# Side-chain swaps in a nanobody modelled against a Brenneria YdhR family protein

The nanobody covers a patch of its target, a YdhR family protein from Brenneria, where helical segments and their connecting loop lie beside β-strands. Every outcome and structure here comes from computation, and none has been measured.

Target: MAYLLQVTYRPSARQLGSTRAETFQLAQKINKIDGLIAKIWMSDPQAGLRGGTYLFDDRAHAEAWRDEVMRARTEEGATDMQAHIFEVLDDFTALTWNTPRSWVK

Starting nanobody: EVQLVESGGGLVQPGGSLRLSCAASGYISNLIFMGWYRQAPGKGREFVAAILRSGSTSYADSVKGRFTISRDNSKNTVYLQMNSLRAEDTAVYYCAAGDPDEYYPGYWGQGTQVTVSS

Predicted starting complex, target first:
């Protein structure tokens, strides 16, 4: 059974100023998180929001990352942090799963 | 397309001050971020300071209390006031900017040299 962690926040100027190289290094670190299956990176700069939706193999791994990411983004200056954990409904998710074409090429 | 032009660099004694300017031109209506980075010889480019369209600012720990970033919205120009300069502040200073379509800053100036030397 998979669990989904959804995080959103208002990024600081420092976070908006992260370079491509720094973002790549962060992505490599995130890819090593215990239990992580996937991360969807999210941005809505017109609304002033960033975030991530993370898929984990169990709830304990999702909770551990929730606590760490809330601390880390806040230390970097983010505000309006929100985090929610959901159980994934595997059967309906599988029926409605389509990979964006830009991701398979 | 956005063009960024830095100015105000130069040679200054330790303890002195300089004011850098970064003028943005071109397709600038969507810029949400402007900031300053620096690169010393043999080192990687590092964050110095940034300002958002909202007026919110961030500073690297090494420059807090000594450097101030500000923006003149009417001129689309960002300033970096550098006070109490030290030898370790010697670097090429680059202006960068970002728009909503980019996750990280996509526009960079050519840089201006700041040298702090007795």
């Amino acid at each position: 059974m998979a669990y989904l962690l959804q995080v959103t926040y208002r990024p600081s100027a420092r976070q908006l100023g992260s370079t491509r190289a720094e973002t790549f290094q962060l992505a490599q670190k995130i890819n090593k998180i215990d239990g992580l299956i996937a991360k969807i990176w999210m941005s809505d700069p017109q609304a002033g929001l960033r975030g991530g939706t993370y898929l984990f193999d169990d709830r304990a791994h999702a909770e551990a990352w929730r606590d760490e990411v809330m601390r880390a983004r806040t230390e970097e200056g983010a505000t309006d942090m929100q985090a929610h954990i959901f159980e994934v409904l595997d059967d309906f998710t599988a029926l409605t799963w389509n990979t964006p074409r830009s991701w398979v090429k | 397309e956005v063009q960024l032009v830095e100015s105000g660099g130069g040679l200054v004694q330790p303890g002195g001050s300089l004011r850098l300017s970064c003028a943005a031109s071109g397709y600038i209506s969507n810029l949400i971020f402007m900031g300053w980075y620096r690169q010393a010889p043999g080192k990687g480019r590092e964050f110095v300071a940034a300002i958002l369209r909202s007026g919110s600012t961030s500073y690297a720990d090494s420059v807090k209390g000594r450097f101030t970033i500000s923006r003149d919205n009417s001129k689309n120009t960002v300033y970096l006031q550098m006070n109490s300069l030290r030898a370790e502040d010697t670097a090429v200073y680059y202006c960068a900017a970002g728009d909503p379509d980019e996750y990280y800053p996509g526009y960079w100036g050519q840089g201006t040299q700041v040298t702090v030397s007795s």

Residues are numbered sequentially along each chain, without an antibody numbering scheme. The binder's CDR1, CDR2 and framework meet the target's A13, R14, L16, G17 and T19. CDR3 shares G17 and T19 and extends across R20 and T23 to loop residue P45 and strand residues W41, S43 and R50.

Each mutant is made from, and compared with, the reference: the best design so far, initially the starting nanobody.

## 1. F33L

F33, in the binder's CDR1, rests against the target's L16 and G17. With leucine in its place, the modelled interaction is essentially unchanged, so the reference stays. L33 touches the same residues, suggesting that this spot needs a nonpolar side chain but can do without a ring.

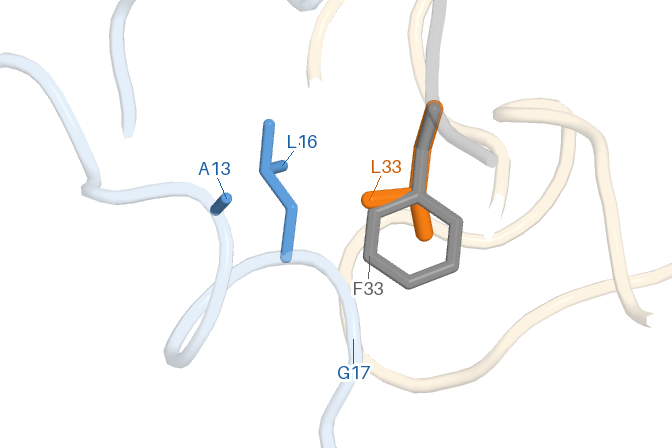
F33L beside the target's A13, L16 and G17, with the old side chain gray, the new one orange and target residues blue. Here and below, any dashes link polar atoms that lie close in one sampled model; the text counts only contacts that most of the models share.

## 2. F33H

The same phenylalanine over the target's L16 and G17 becomes histidine. The modelled interaction gets weaker, and the mutant has no reliable predicted placement. Since leucine is tolerated, the likely problem is histidine's polarity against a hydrophobic surface.

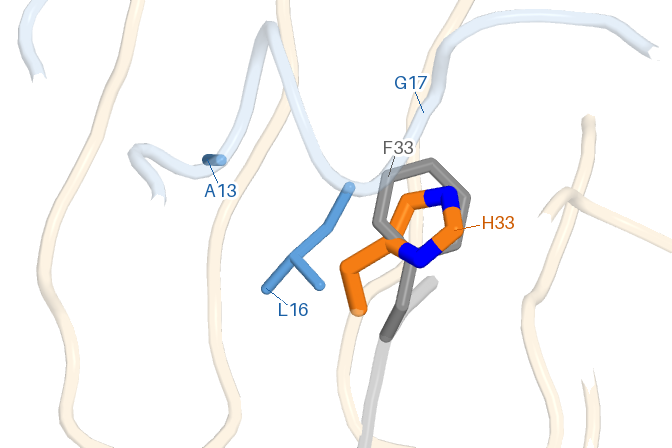
F33H with the target's A13, L16 and G17.

## 3. P100Y and Y103W

In CDR3, P100 touches the target's P45, while Y103 lies across T23, W41, S43 and R50, its backbone hydrogen-bonded to R50. Enlarging both makes the modelled interaction much weaker and leaves the binding geometry uncertain. Losing proline could loosen the loop, or tryptophan could crowd the strands; the two swaps cannot be separated.

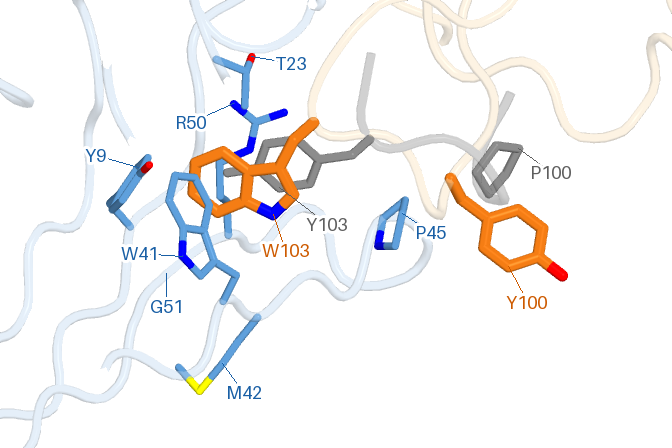
P100Y and Y103W among target residues including T23, W41, P45 and R50.

## 4. I32P

The binder's I32, in CDR1, only grazes the target's P45. Proline here weakens the modelled interaction sharply, and no dependable complex emerges. So slight a contact hardly explains the loss. Proline may instead distort the backbone next to F33.

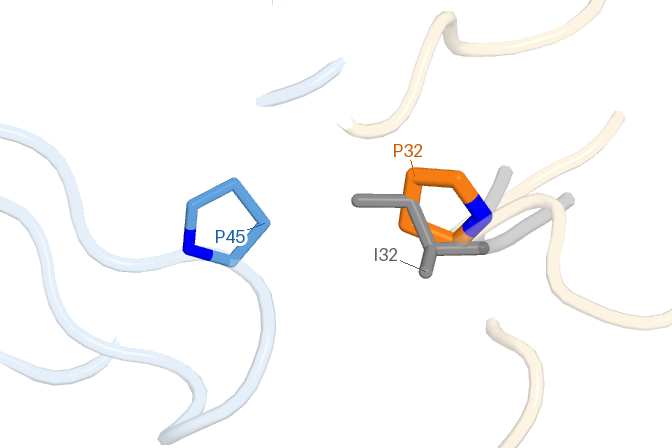
I32P near the target's P45.

## 5. I32E and Y104L

I32, at the fringe of the target's P45, becomes glutamate. CDR3's Y104, which lies against T19 and R20 and hydrogen-bonds to R20, becomes leucine. The result is a weaker modelled interaction, with the binder's position unresolved. The new charge, the lost ring or both could be responsible.

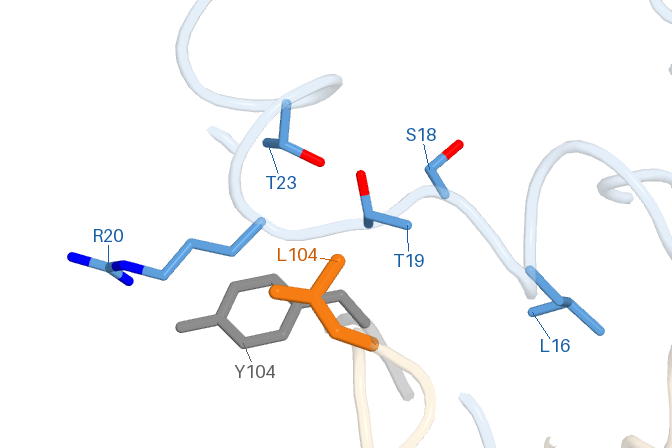
Y104L with target residues including T19, R20 and T23.

## 6. I51H and S58K

Both swaps are in CDR2. I51 brushes the target's A13, while S58 contacts A13 and R14 and hydrogen-bonds to the R14 backbone. The modelled interaction becomes far weaker, without a trustworthy arrangement of the chains. Lysine would put a long, positive side chain near R14, and histidine might disturb the binder's own packing, but neither is tested alone.

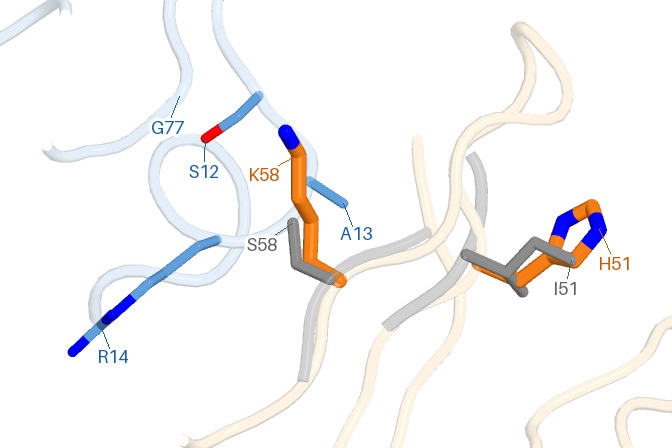
I51H and S58K laid onto the earlier design's pose, near target residues including A13 and R14.

## 7. I51Y

Here the binder's I51, with its marginal contact to the target's A13, is the only residue changed. Tyrosine leaves the modelled interaction much weaker and the docking in doubt. Position 51 usually points into a nanobody's core, so a bulky ring may shift CDR2, which could also apply to the earlier histidine.

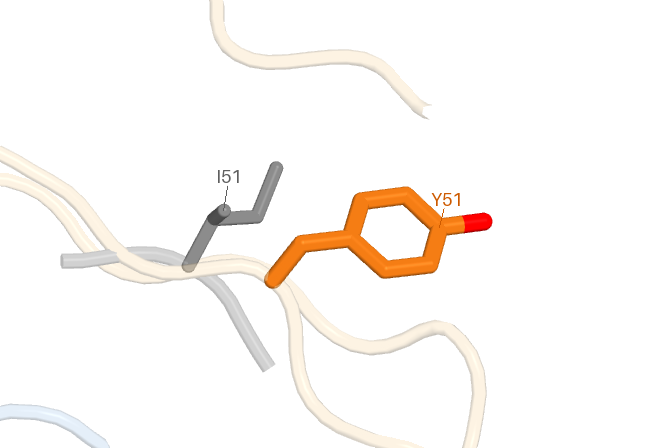
I51Y, with no target residue close enough to be drawn.

## 8. Y104F

This swap removes the hydroxyl from the binder's Y104, which contacts the target's T19 and R20 and hydrogen-bonds to R20. The modelled interaction gets stronger, and the mutant becomes the reference.

F104 loses the hydrogen bond but keeps T19 and R20 and adds T23. Elsewhere in CDR3, P100 leaves P45, and Y103 leaves T23 and W41. The plain ring may sit better against the threonine methyl groups and the arginine's hydrocarbon stem, enough to outweigh those losses.

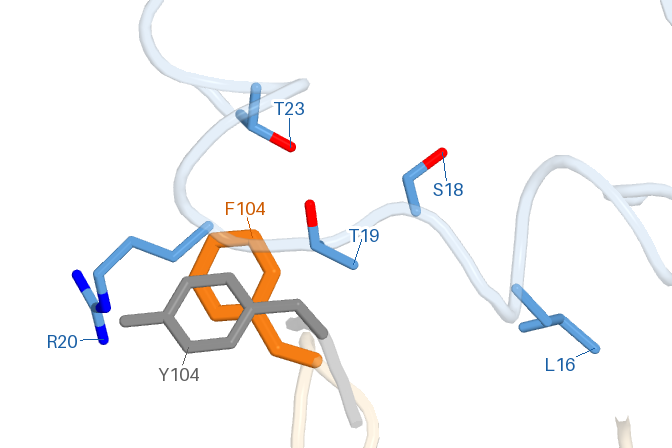
Y104F with target residues including T19, R20 and T23.

## 9. P105N

CDR3's P105 sits against the target's G17. Asparagine brings a steep weakening of the modelled interaction, and the complex cannot be placed reliably. Glycine leaves the target's backbone open to close approach, which probably suits a compact, nonpolar ring. Proline may also brace the loop next to F104.

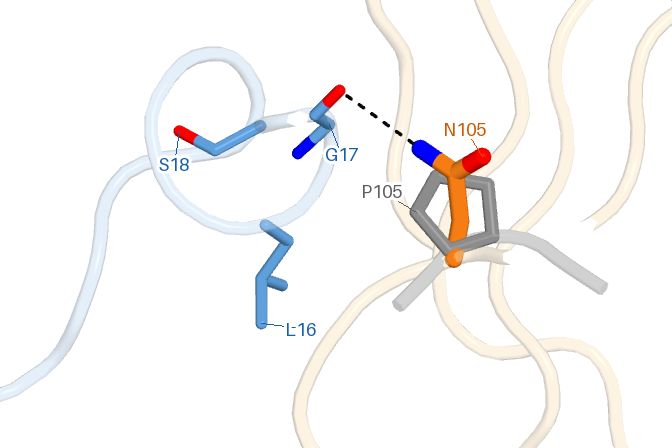
P105N beside the target's L16, G17 and S18.

## 10. F33L and S58A

The binder's F33, on the target's L16 and G17, again becomes leucine. S58, which touches A13 and R14 and hydrogen-bonds to the R14 backbone, becomes alanine. Together they strengthen the modelled interaction, and both join Y104F in the reference.

L33 now reaches A13 as well as L16 and G17. A58 stays against A13 and R14 without the hydrogen bond, so small nonpolar groups seem to fit this helix. F33L was neutral alone, which hints at a role for S58A, but that comparison predates Y104F and does not settle the credit.

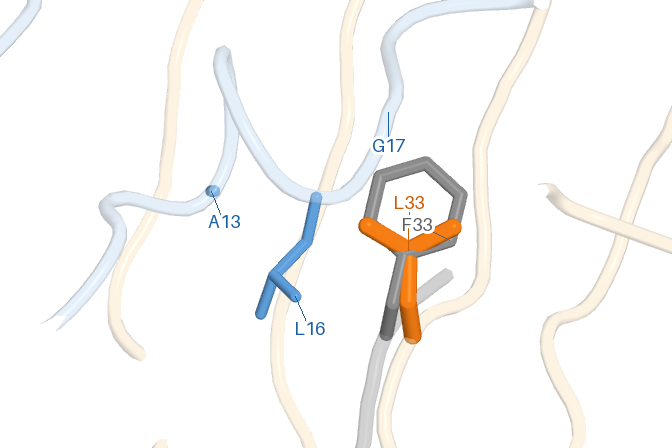
F33L with the target's A13, L16 and G17.

## 11. L52F and P105T

CDR2's L52 contacts the target's A13 and L16, and CDR3's P105 contacts G17. With phenylalanine and threonine in their places, the modelled interaction is far weaker and no binding mode is well defined. A second proline replacement accompanying a large loss fits a need for P105, though F52 could also be too bulky.

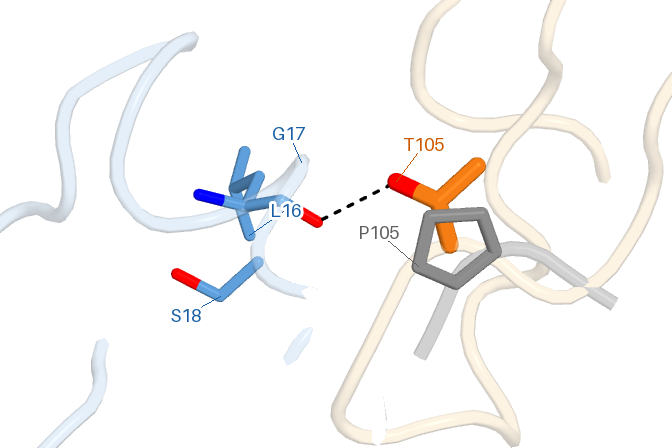
P105T beside the target's L16, G17 and S18.

## 12. T57L

The binder's T57, in CDR2, skims the target's A13. On swapping it for leucine, the modelled interaction weakens greatly. L57 remains just as peripheral, and L33 loses its contact with G17. These small changes do not account for the size of the drop; threonine may help hold CDR2 in shape.

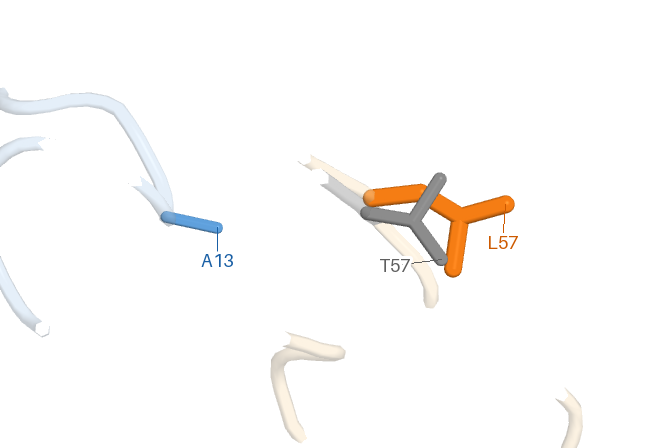
T57L near the target's A13.

## 13. Y103A

In the reference, the binder's Y103 lies on the target's S43 and R50, with a backbone hydrogen bond to R50. Trimming it to alanine gives a much weaker modelled interaction and an uncertain complex. Alanine could still offer the same backbone bond, so the tyrosine side chain probably anchors CDR3 on the strands.

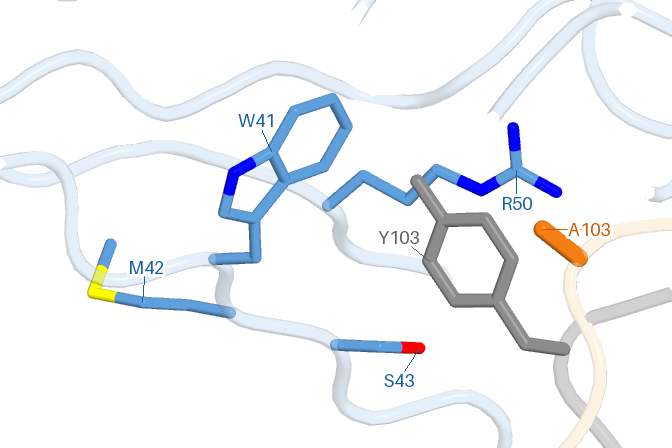
Y103A with the target's W41, M42, S43 and R50.

## 14. L52Q

The binder's L52, against the target's A13 and L16, becomes glutamine. The modelled interaction weakens. Q52 still reaches both residues, while L33 slips off G17. A polar amide is probably a poorer partner than leucine for these hydrocarbon side chains, even when the contacts survive.

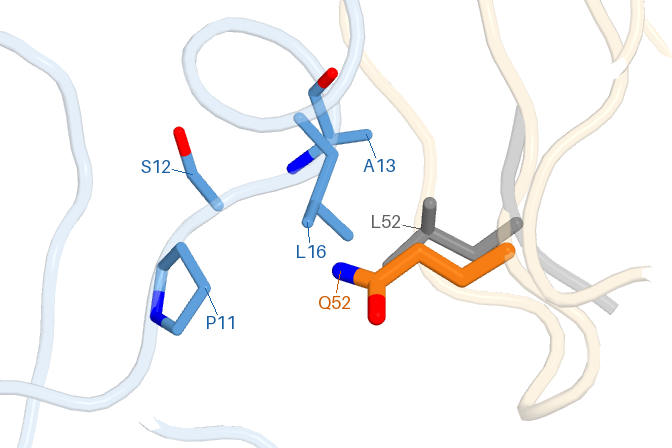
L52Q with the target's P11, S12, A13 and L16.

## 15. L33K and Y103E

Charges replace the binder's L33, on the target's A13, L16 and G17, and Y103, on S43 and R50. The modelled interaction ends up far weaker, with no credible placement. Glutamate might pair with R50, but any such benefit falls short. Either swap could be costly, given the earlier results for polarity at 33 and ring removal at 103.

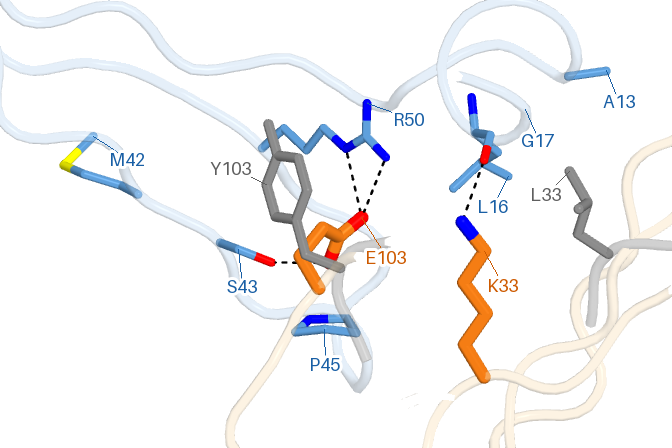
L33K and Y103E among target residues including L16, G17, S43 and R50.

## 16. G98K

G98, in the binder's CDR3, has no persistent contact with the target. With lysine there, the modelled interaction grows stronger, and this mutant takes over as the reference.

K98 sits near the target's R50, a like charge, and the binder's A50 largely withdraws from the target's A13. The contacts do not explain the gain. Replacing a flexible glycine might steady CDR3, but that is conjecture.

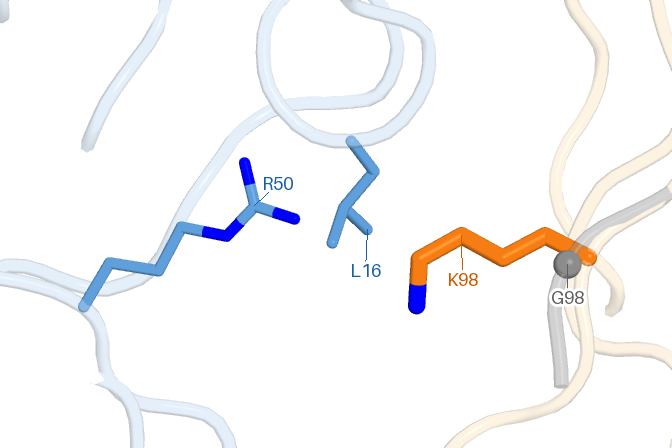
G98K with the target's L16 and R50.

## 17. A50E and F104L

The binder's A50, in CDR2, now only just reaches the target's A13, while F104 covers T19, R20 and T23. This pair of swaps leaves a much weaker modelled interaction, and the binder's placement is unclear. Glutamate may be hard to bury near A13, and leucine may cover less than the ring. Both mutants carrying L104 fare worse, but each includes another swap.

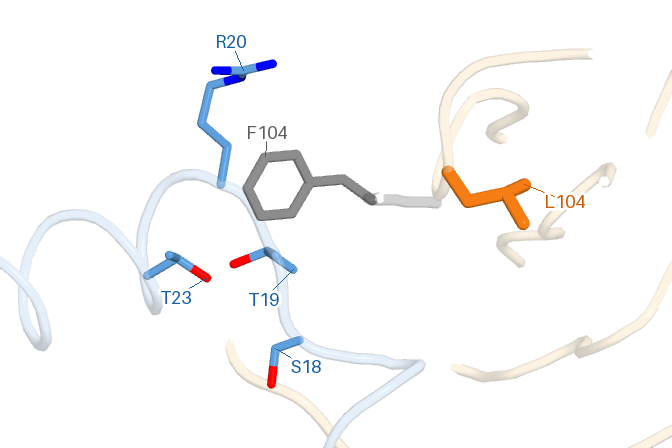
F104L laid onto the earlier design's pose, with the target's S18, T19, R20 and T23.

## The best design

Mutant 16 is the best overall, carrying F33L, S58A, G98K and Y104F. Its modelled interaction is far stronger than the starting nanobody's, and its interface is predicted with confidence.

Final nanobody: EVQLVESGGGLVQPGGSLRLSCAASGYISNLILMGWYRQAPGKGREFVAAILRSGSTAYADSVKGRFTISRDNSKNTVYLQMNSLRAEDTAVYYCAAKDPDEYFPGYWGQGTQVTVSS

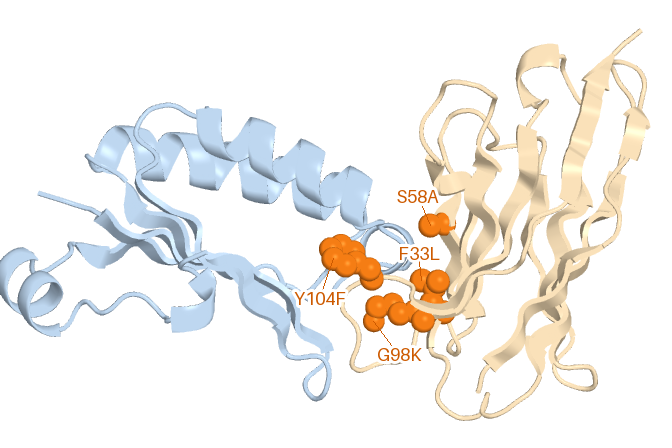
The whole final complex, with the target pale blue, the binder pale orange and side chains that differ from the start shown as orange spheres.

## What this target wants from a binder

Around the target's A13, R14 and L16, the predictions favor modest nonpolar side chains. In the final binder, L33 meets L16, L52 meets A13 and L16, and A58 meets A13 and R14. Phenylalanine also serves at 33. Framework F47 contacts R14 and G17, while Y37 touches G17 and T19 and hydrogen-bonds to the G17 backbone; neither framework residue was varied.

In CDR3, the predictions favor three rings: tyrosine at 103 for the target's S43 and R50, phenylalanine at 104 for T19, R20 and T23, and proline at 105 for G17. Lysine is preferred to glycine at 98, for unclear reasons. Fit appears to matter more than the hydrogen bonds from positions 58 and 104, both absent from the final design.

The predictions argue against polar replacements at binder positions 33 and 52, stripping the ring from 103, and giving up P105. They also disfavor proline at 32, tyrosine at 51 and leucine at 57, where side chains that scarcely meet the target may be shaping the loops that do.